An arginine on a helix of the bacterial phosphocarrier protein HPr stands out at the site this nanobody faces, a lone positive charge among nonpolar and neutral polar neighbors.

HPr target: MARLERMFLIVNTLGLHARAAAQLVQTANRYRAEVQVTKDGAEVNGKSIMGVLTLAAAKGTQIVVACEGEDAQAAMDALAKVIENGFGEK

Starting nanobody: QVQLQESGGGLVQAGGSLRLSCTTSGFTDSTDLLSWFRQAPGEEREFVGAIIISYDFTYYADSVKGRFTISRDNAKNTFYLQMNSLKTEDTAVYYCAAADEDDSRGFEPKNFQYWGQGTQVTVSS

Here is the predicted structure of the unmutated complex.
Amino acid sequence: MARLERMFLIVNTLGLHARAAAQLVQTANRYRAEVQVTKDGAEVNGKSIMGVLTLAAAKGTQIVVACEGEDAQAAMDALAKVIENGFGEK
Amino acid sequence: QVQLQESGGGLVQAGGSLRLSCTTSGFTDSTDLLSWFRQAPGEEREFVGAIIISYDFTYYADSVKGRFTISRDNAKNTFYLQMNSLKTEDTAVYYCAAADEDDSRGFEPKNFQYWGQGTQVTVSS
């Protein structure tokens, strides 16, 4: 089983507010891989809306996404598209 | 102007079911978070569940998970709270509330700008 980690910069104006957090969580939940999101040493379950919201990741914040499992590469690719596109927001 | 109106409250026996409605008007694309809260006498308003409308994503308080379901009917501009397996501790005034995306940063009452008037739910043993 593969474990993948990537660093991303939060680029949308509102950061990981409820809409963006839901998109991240919904994307992560499409995959069997475990997904963890880390900001400033605090690690949360990327499949938990409450976990992701507690990060309070604002624009300009760096987060690390880790994916582990049989479909970890597909999970990472999907999450990268969502995050790098600013969750479809400015 | 965003407006919310709850209906469907009443008296129901423990173990029973009830469906609340929240009729909405004035929602825009930026009005993306709708939540149900409840308040028992002498207590603060308690989060029940929420829907992030653009992604049809629902989230529930642990106390109601598996028993309550949020859904919507876009043709009627109405959101529903289906409450099953009701318990006496579910007795409260139920409110629907909405937030603009700028303020949608959590599920506490302070995160919501628009509120309905409330509907009473009483669960008898």

All structures and binding effects described here are computed, not measured. Residues are numbered sequentially along each chain, not by an antibody scheme. Every swap is in the nanobody, and each mutant is compared with the parent, the best design so far.

## Mutant 1

Ile52 in CDR2 rests against target Ala18, Arg19 and Ala22, while Ser54 grazes Arg19. What do Ile52Trp and Ser54Gln do together?

Prediction: The calculation disfavors the pair, and no reliable pose emerges. Tryptophan may be too bulky so close to the helix, though neither swap is tested alone.

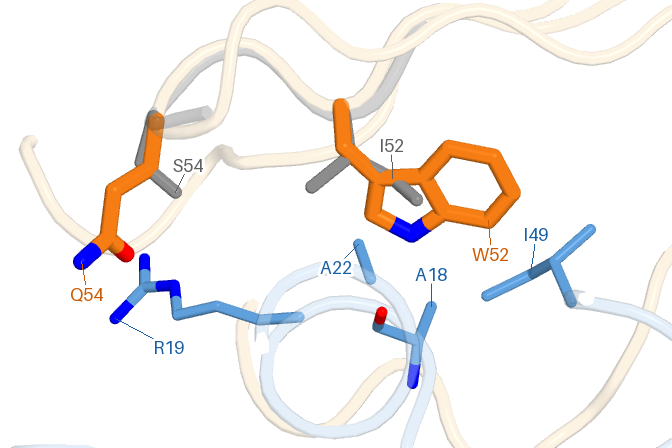
Ile52Trp and Ser54Gln overlaid on the parent's pose, with old side chains gray, new ones orange, and target Ala18, Arg19, Ala22 and Ile49 blue. Here and below, any dashes link polar atoms that lie close in one sampled model; the text follows the consensus of the predictions, so the two can differ.

## Mutant 2

Asp32 in CDR1 forms a salt bridge with target Arg19, and Tyr59 in CDR2 covers target Ile49 and Met50. How does Asp32Glu with Tyr59Ile fare?

Prediction: This is a poorer predicted binder, with uncertain placement. The longer acid or the missing ring could be responsible.

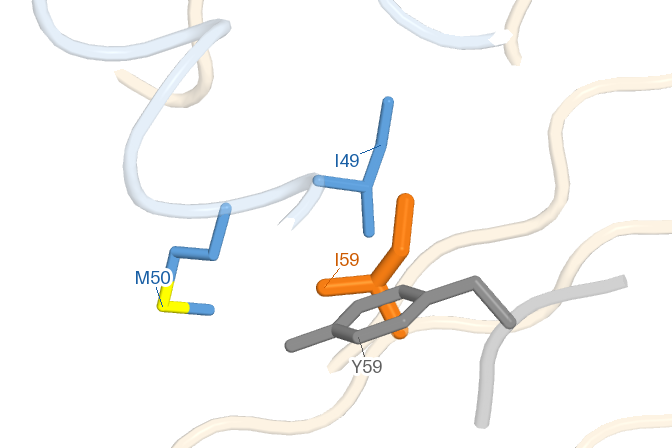
Tyr59Ile beside target Ile49 and Met50.

## Mutant 3

Arg105 in CDR3 hydrogen-bonds to the backbone of target Leu14. What follows from Arg105Ser?

Prediction: The mutant comes out behind, its contacts unresolved. Serine is probably too short to reach that target loop.

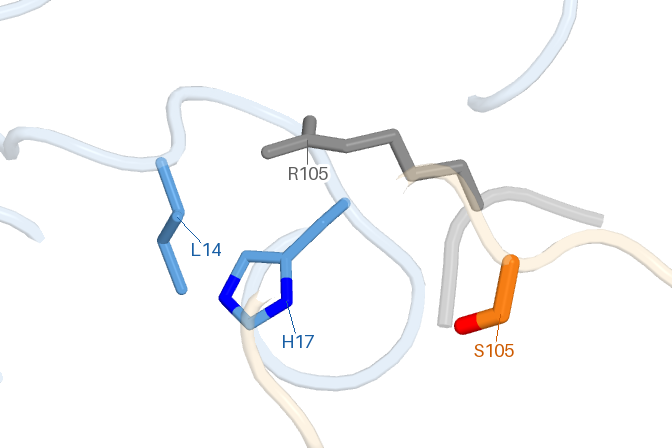
Arg105Ser overlaid on the parent's pose, near target Leu14 and His17.

## Mutant 4

Ser30 in CDR1 has no lasting contact, whereas Phe57 in CDR2 lies on target Ala22, Val25 and Ile49. What about Ser30Gln plus Phe57Arg?

Prediction: A weaker binder is expected. No pose is dependable, but placing a charge on a nonpolar patch is a plausible cost. Ser30Gln may also contribute.

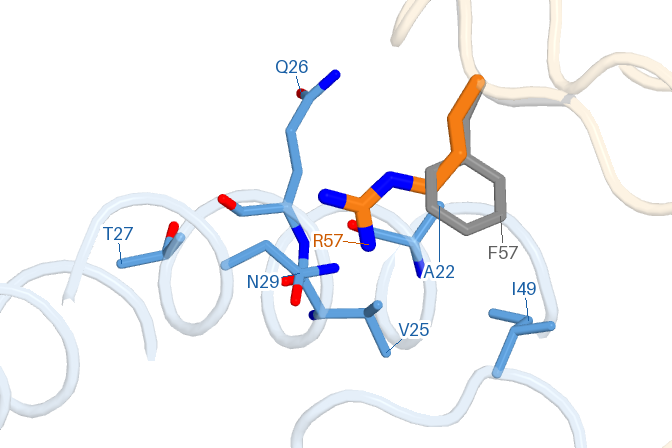
Phe57Arg overlaid on the parent's pose, near target Ala22, Val25, Gln26 and Ile49.

## Mutant 5

Asp32 both leans on target Arg19 and pairs with its charge. How does Asp32Gln compare?

Prediction: It falls behind the parent and cannot be placed reliably. A neutral amide cannot form a salt bridge, which likely matters in this parent.

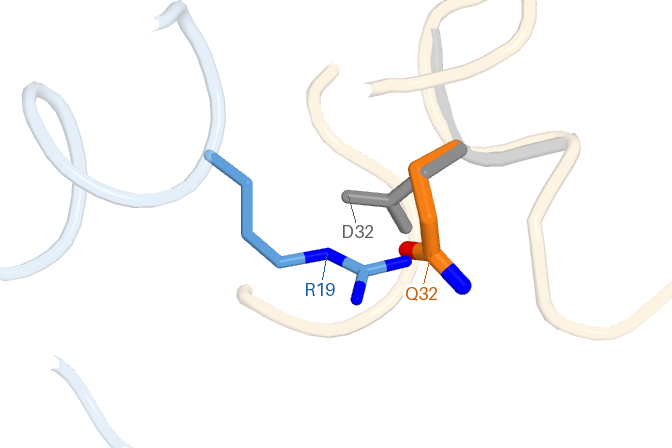
Asp32Gln overlaid on the parent's pose, beside target Arg19.

## Mutant 6

The ring of Phe57 meets target Ala22, Val25 and Ile49. What happens with Phe57Trp?

Prediction: Tryptophan is disfavored by the calculation. Its contacts are uncertain, but the larger ring may not fit, suggesting that aromatic character alone is insufficient.

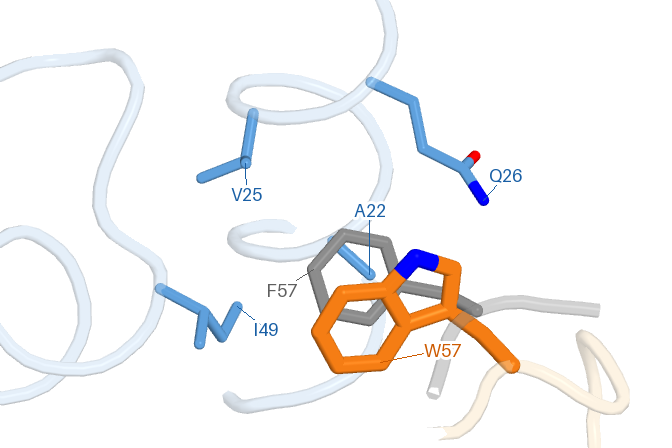
Phe57Trp among target Ala22, Val25, Gln26 and Ile49.

## Mutant 7

Ser104 in CDR3 shares a backbone-to-backbone hydrogen bond with target Ala18. What does Ser104Leu do?

Prediction: It gives a poorer predicted binder without a settled pose. Such a bond requires the main chains to approach closely, and leucine may hold them apart.

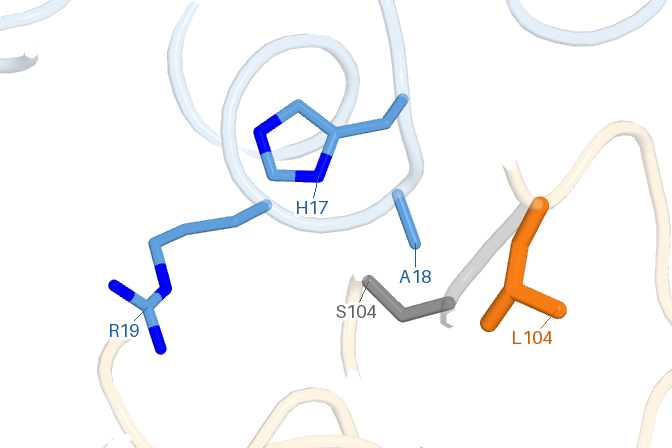
Ser104Leu near target His17, Ala18 and Arg19.

## Mutant 8

Glu101 in CDR3 touches target Leu14, makes a backbone hydrogen bond to His17 and forms a salt bridge with Arg19. Phe57 covers its nonpolar patch. How do Phe57Ile and Glu101Ser fare?

Prediction: Together they come out behind, with no trustworthy pose. A ring and a charge disappear at once, so their effects cannot be separated.

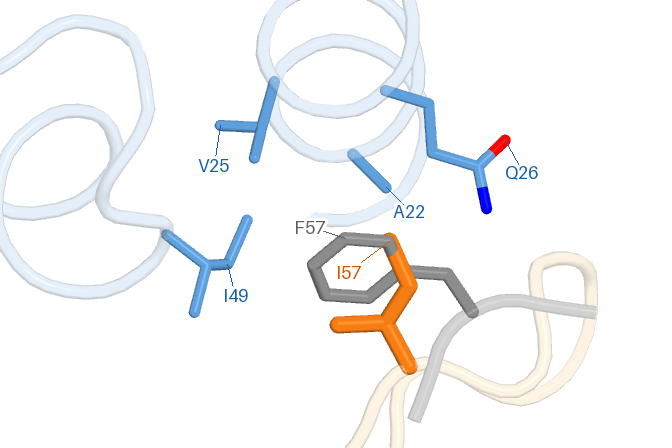
Phe57Ile among target Ala22, Val25, Gln26 and Ile49.

## Mutant 9

Asp102 in CDR3 only brushes target Leu14. What follows from Asp102Glu?

Prediction: The mutant is expected to be a much stronger binder and becomes the parent. Glutamate keeps the charge and adds one carbon of reach, yet still only brushes Leu14. Its contacts do not explain the gain.

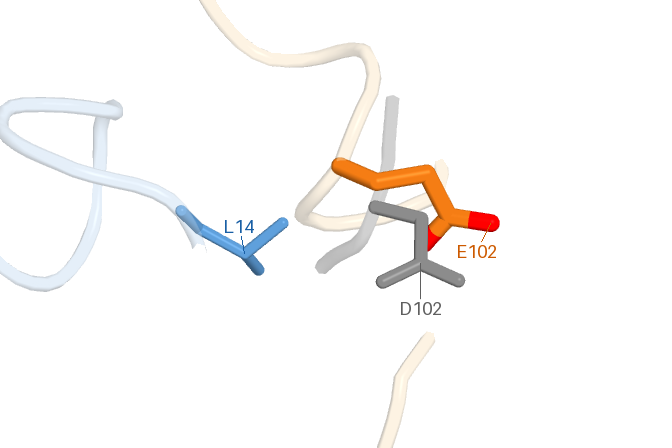
Asp102Glu beside target Leu14.

## Mutant 10

Ser104 bonds through its backbone to that of target Ala18. How does Ser104Ile compare?

Prediction: The calculation strongly disfavors it and finds no reliable placement. As with leucine, added bulk probably obstructs the approach, this time with a branch right beside the backbone.

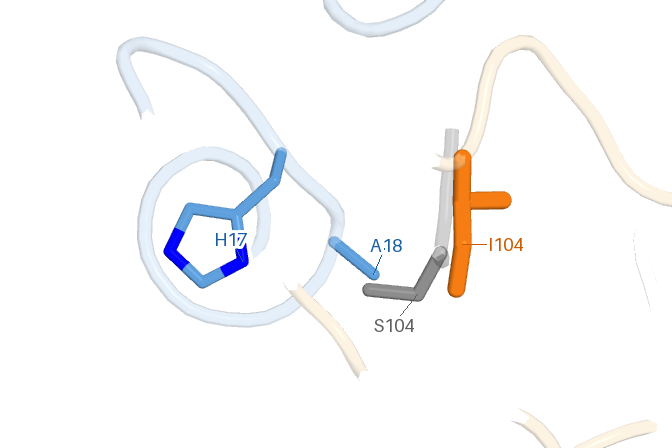
Ser104Ile overlaid on the parent's pose, near target His17 and Ala18.

## Mutant 11

Glu101 contacts target Leu14, His17 and Arg19. What happens with Glu101Phe?

Prediction: This mutant lands far behind, its pose undetermined. Phenylalanine cannot pair with the arginine's charge, and its large ring may also crowd this largely polar spot.

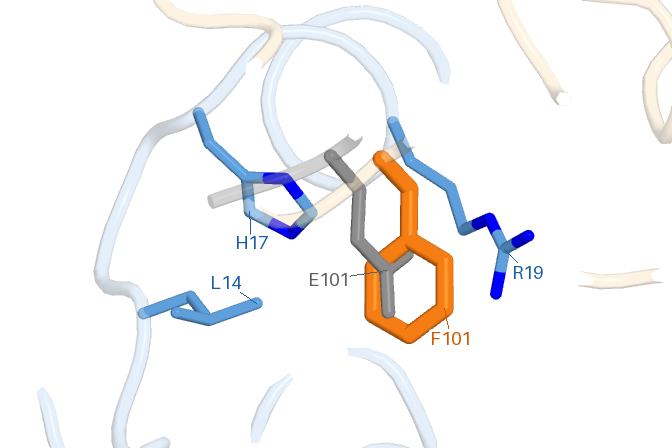
Glu101Phe near target Leu14, His17 and Arg19.

## Mutant 12

Ile52 sits against target Ala18, Arg19 and Ala22, and Glu101 reaches target Leu14, His17 and Arg19. What do Ile52Val and Glu101Asn do together?

Prediction: The calculation favors the pair, and both swaps carry forward. Val52 keeps the same partners. Asn101 retains the backbone hydrogen bond and rests on His17, giving up Leu14 and the salt bridge. Nanobody Asp29 gains a backbone hydrogen bond to Arg19 and Asp32 presses against it, while Tyr55 stops packing against target Gln26. The salt bridge at position 101 therefore seems dispensable, though neither swap can be credited alone.

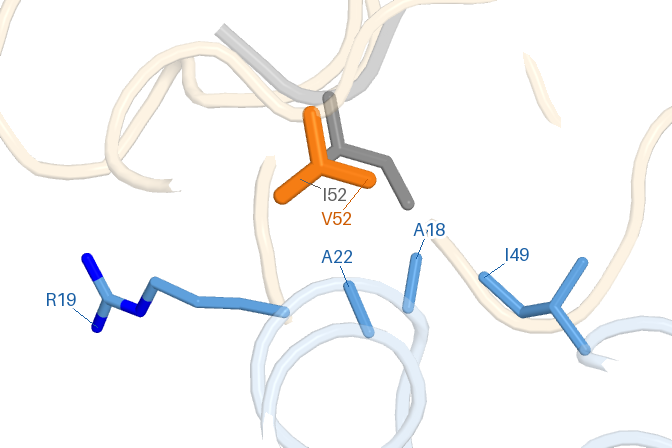
Ile52Val among target Ala18, Arg19, Ala22 and Ile49.

## Mutant 13

Tyr59 lies across target Ile49 and Met50. How does Tyr59Gln fare?

Prediction: It is expected to be a weaker binder. Gln59 touches the same residues, and nanobody Asn101 shifts its packing from target His17 to Leu14. A flexible polar amide probably covers the hydrophobic surface less well than a ring.

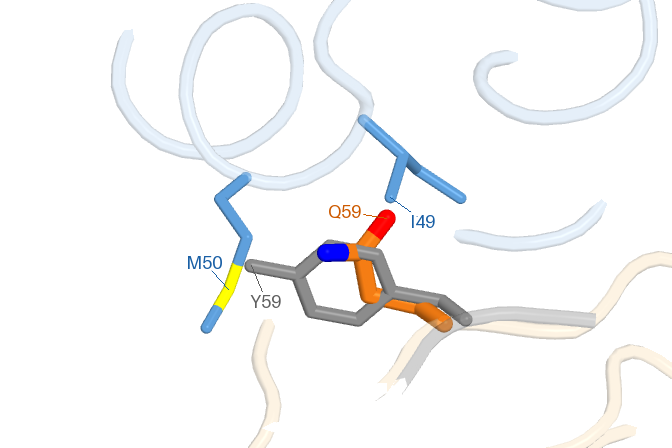
Tyr59Gln beside target Ile49 and Met50.

## Mutant 14

Glu102 grazes target Leu14, and Phe107 in CDR3 nestles against target Ile49, Met50 and Leu53. What about Glu102Val with Phe107Val?

Prediction: The result is a far poorer predicted binder with no dependable pose. Valine likely leaves part of the ring's patch uncovered, but position 102 has mattered before and may share the blame.

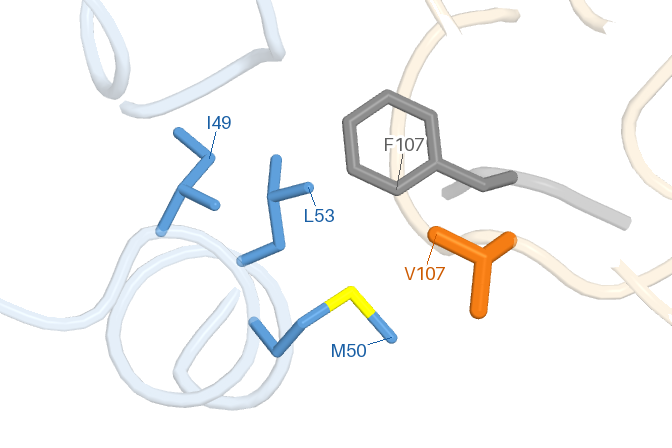
Phe107Val near target Ile49, Met50 and Leu53.

## Mutant 15

Leu33 in CDR1 lightly contacts target Ala18, while Tyr59 covers target Ile49 and Met50. What follows from Leu33His and Tyr59Val?

Prediction: They come out far behind, with contacts unresolved. This fits the other losses of the Tyr59 ring, although the more polar histidine could also be costly.

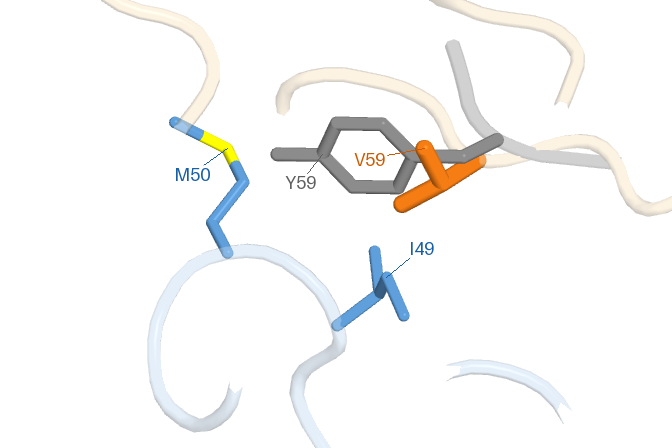
Tyr59Val beside target Ile49 and Met50.

## Mutant 16

Tyr55 in CDR2 rests on target Arg19 and Gln23, hydrogen-bonds to Gln23 and makes a backbone hydrogen bond to Gln26. What does Tyr55Gly do?

Prediction: Glycine is strongly disfavored and holds no lasting contact. Nanobody Asp32 leaves Arg19 for target His17 and Ala18, and nanobody Val52 trades Arg19 for target Ile49. Removing the side chain probably costs packing and loosens the loop.

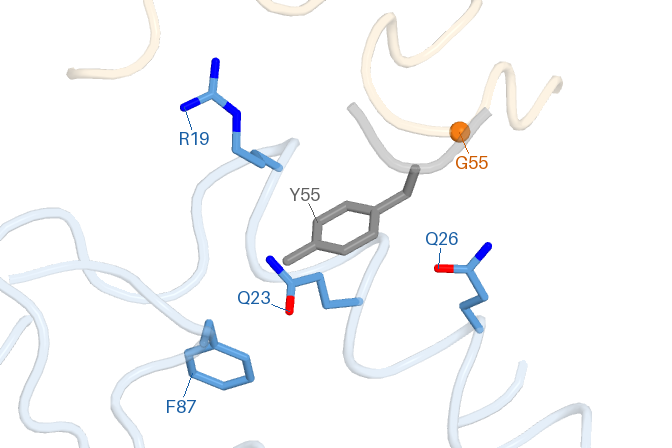
Tyr55Gly near target Arg19, Gln23, Gln26 and Phe87.

## Mutant 17

The parent's Tyr55 contacts target Arg19, Gln23 and Gln26. How does Tyr55Val compare?

Prediction: Valine comes out ahead and is kept. It preserves packing against Gln23 and the backbone bond to Gln26, which nanobody Phe57 now touches too. Nanobody Asp29 and Asp32 lose their contacts with Arg19, salt bridge included. A compact branched side chain may supply packing and loop stiffness that glycine cannot.

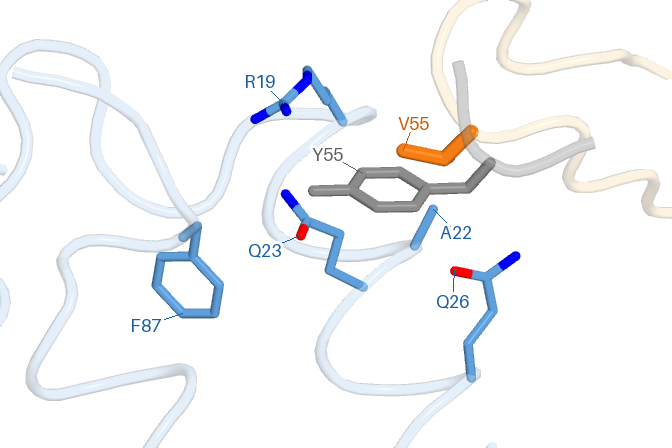
Tyr55Val near target Arg19, Ala22, Gln23 and Gln26.

## Mutant 18

Gly106 in CDR3 just reaches target Leu53. What happens with Gly106Val?

Prediction: A much weaker binder is expected. Val106 does pack against Leu53, so the contacts do not explain the loss. The loop may need a backbone shape that glycine adopts more easily.

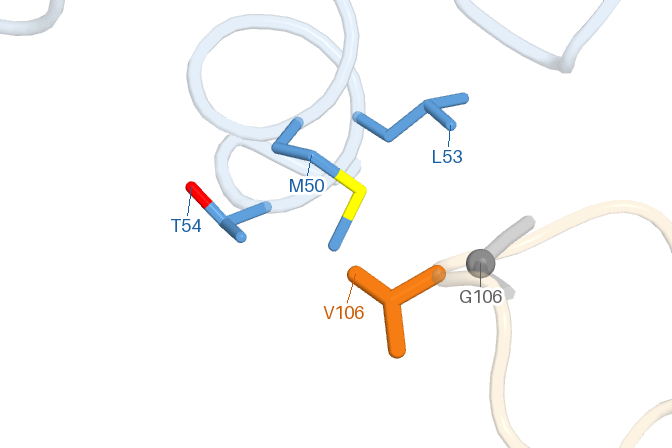
Gly106Val near target Met50, Leu53 and Thr54.

## Mutant 19

Phe57 now covers target Ala22, Val25, Gln26 and Ile49, and Ser104 bonds to the backbone of target Ala18. How do Phe57Leu and Ser104Thr fare?

Prediction: The calculation heavily disfavors them and yields no reliable pose. Either could be responsible, since every earlier mutant altering one of these positions also falls behind.

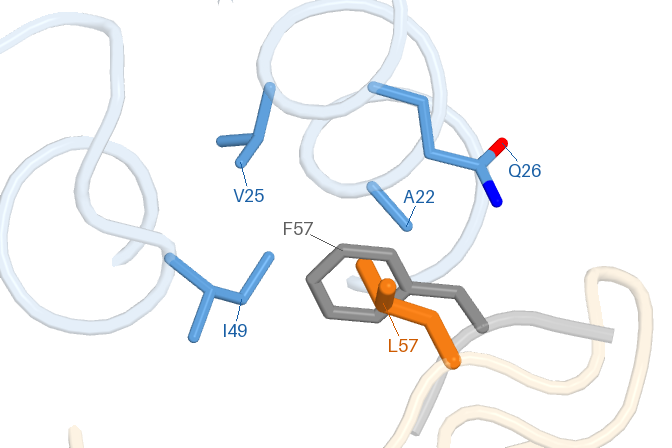
Phe57Leu among target Ala22, Val25, Gln26 and Ile49.

## What HPr wants from a binder

The best design combines Ile52Val, Tyr55Val, Glu101Asn and Asp102Glu. It comes out far ahead of the start in the prediction, with a confidently modelled interface.

Its sequence: QVQLQESGGGLVQAGGSLRLSCTTSGFTDSTDLLSWFRQAPGEEREFVGAIVISVDFTYYADSVKGRFTISRDNAKNTFYLQMNSLKTEDTAVYYCAAADNEDSRGFEPKNFQYWGQGTQVTVSS

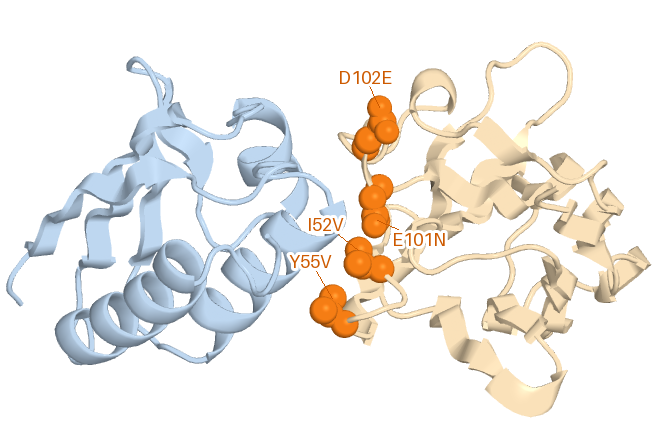
The whole final complex, with HPr pale blue, the nanobody pale orange, and side chains that differ from the start as orange spheres.

The predictions favor aromatic cover for the target's hydrophobic surface. Nanobody Phe57, Tyr59 and Phe107 converge on target Ile49 and between them extend over Ala22, Val25, Met50 and Leu53. Compact nonpolar side chains suit nanobody positions 52 and 55, along the target helix from Ala18 to Gln26.

Around the target's Leu14 to Ala18 stretch, the calculation favors hydrogen bonds involving backbone, made by a polar Asn101, a small Ser104 and a long Arg105 in the nanobody. It also prefers glutamate to aspartate at 102, for reasons the contacts leave open. Target Arg19 ends up against nanobody Val52 and hydrogen-bonded to Ser54, with no salt bridge.

The predictions argue against replacing the aromatic residues, adding bulk at 104 or 106, shortening 105, placing a large ring at 101 or stripping 55 to glycine. The evidence for Phe107 is less direct, since it changes only alongside another swap.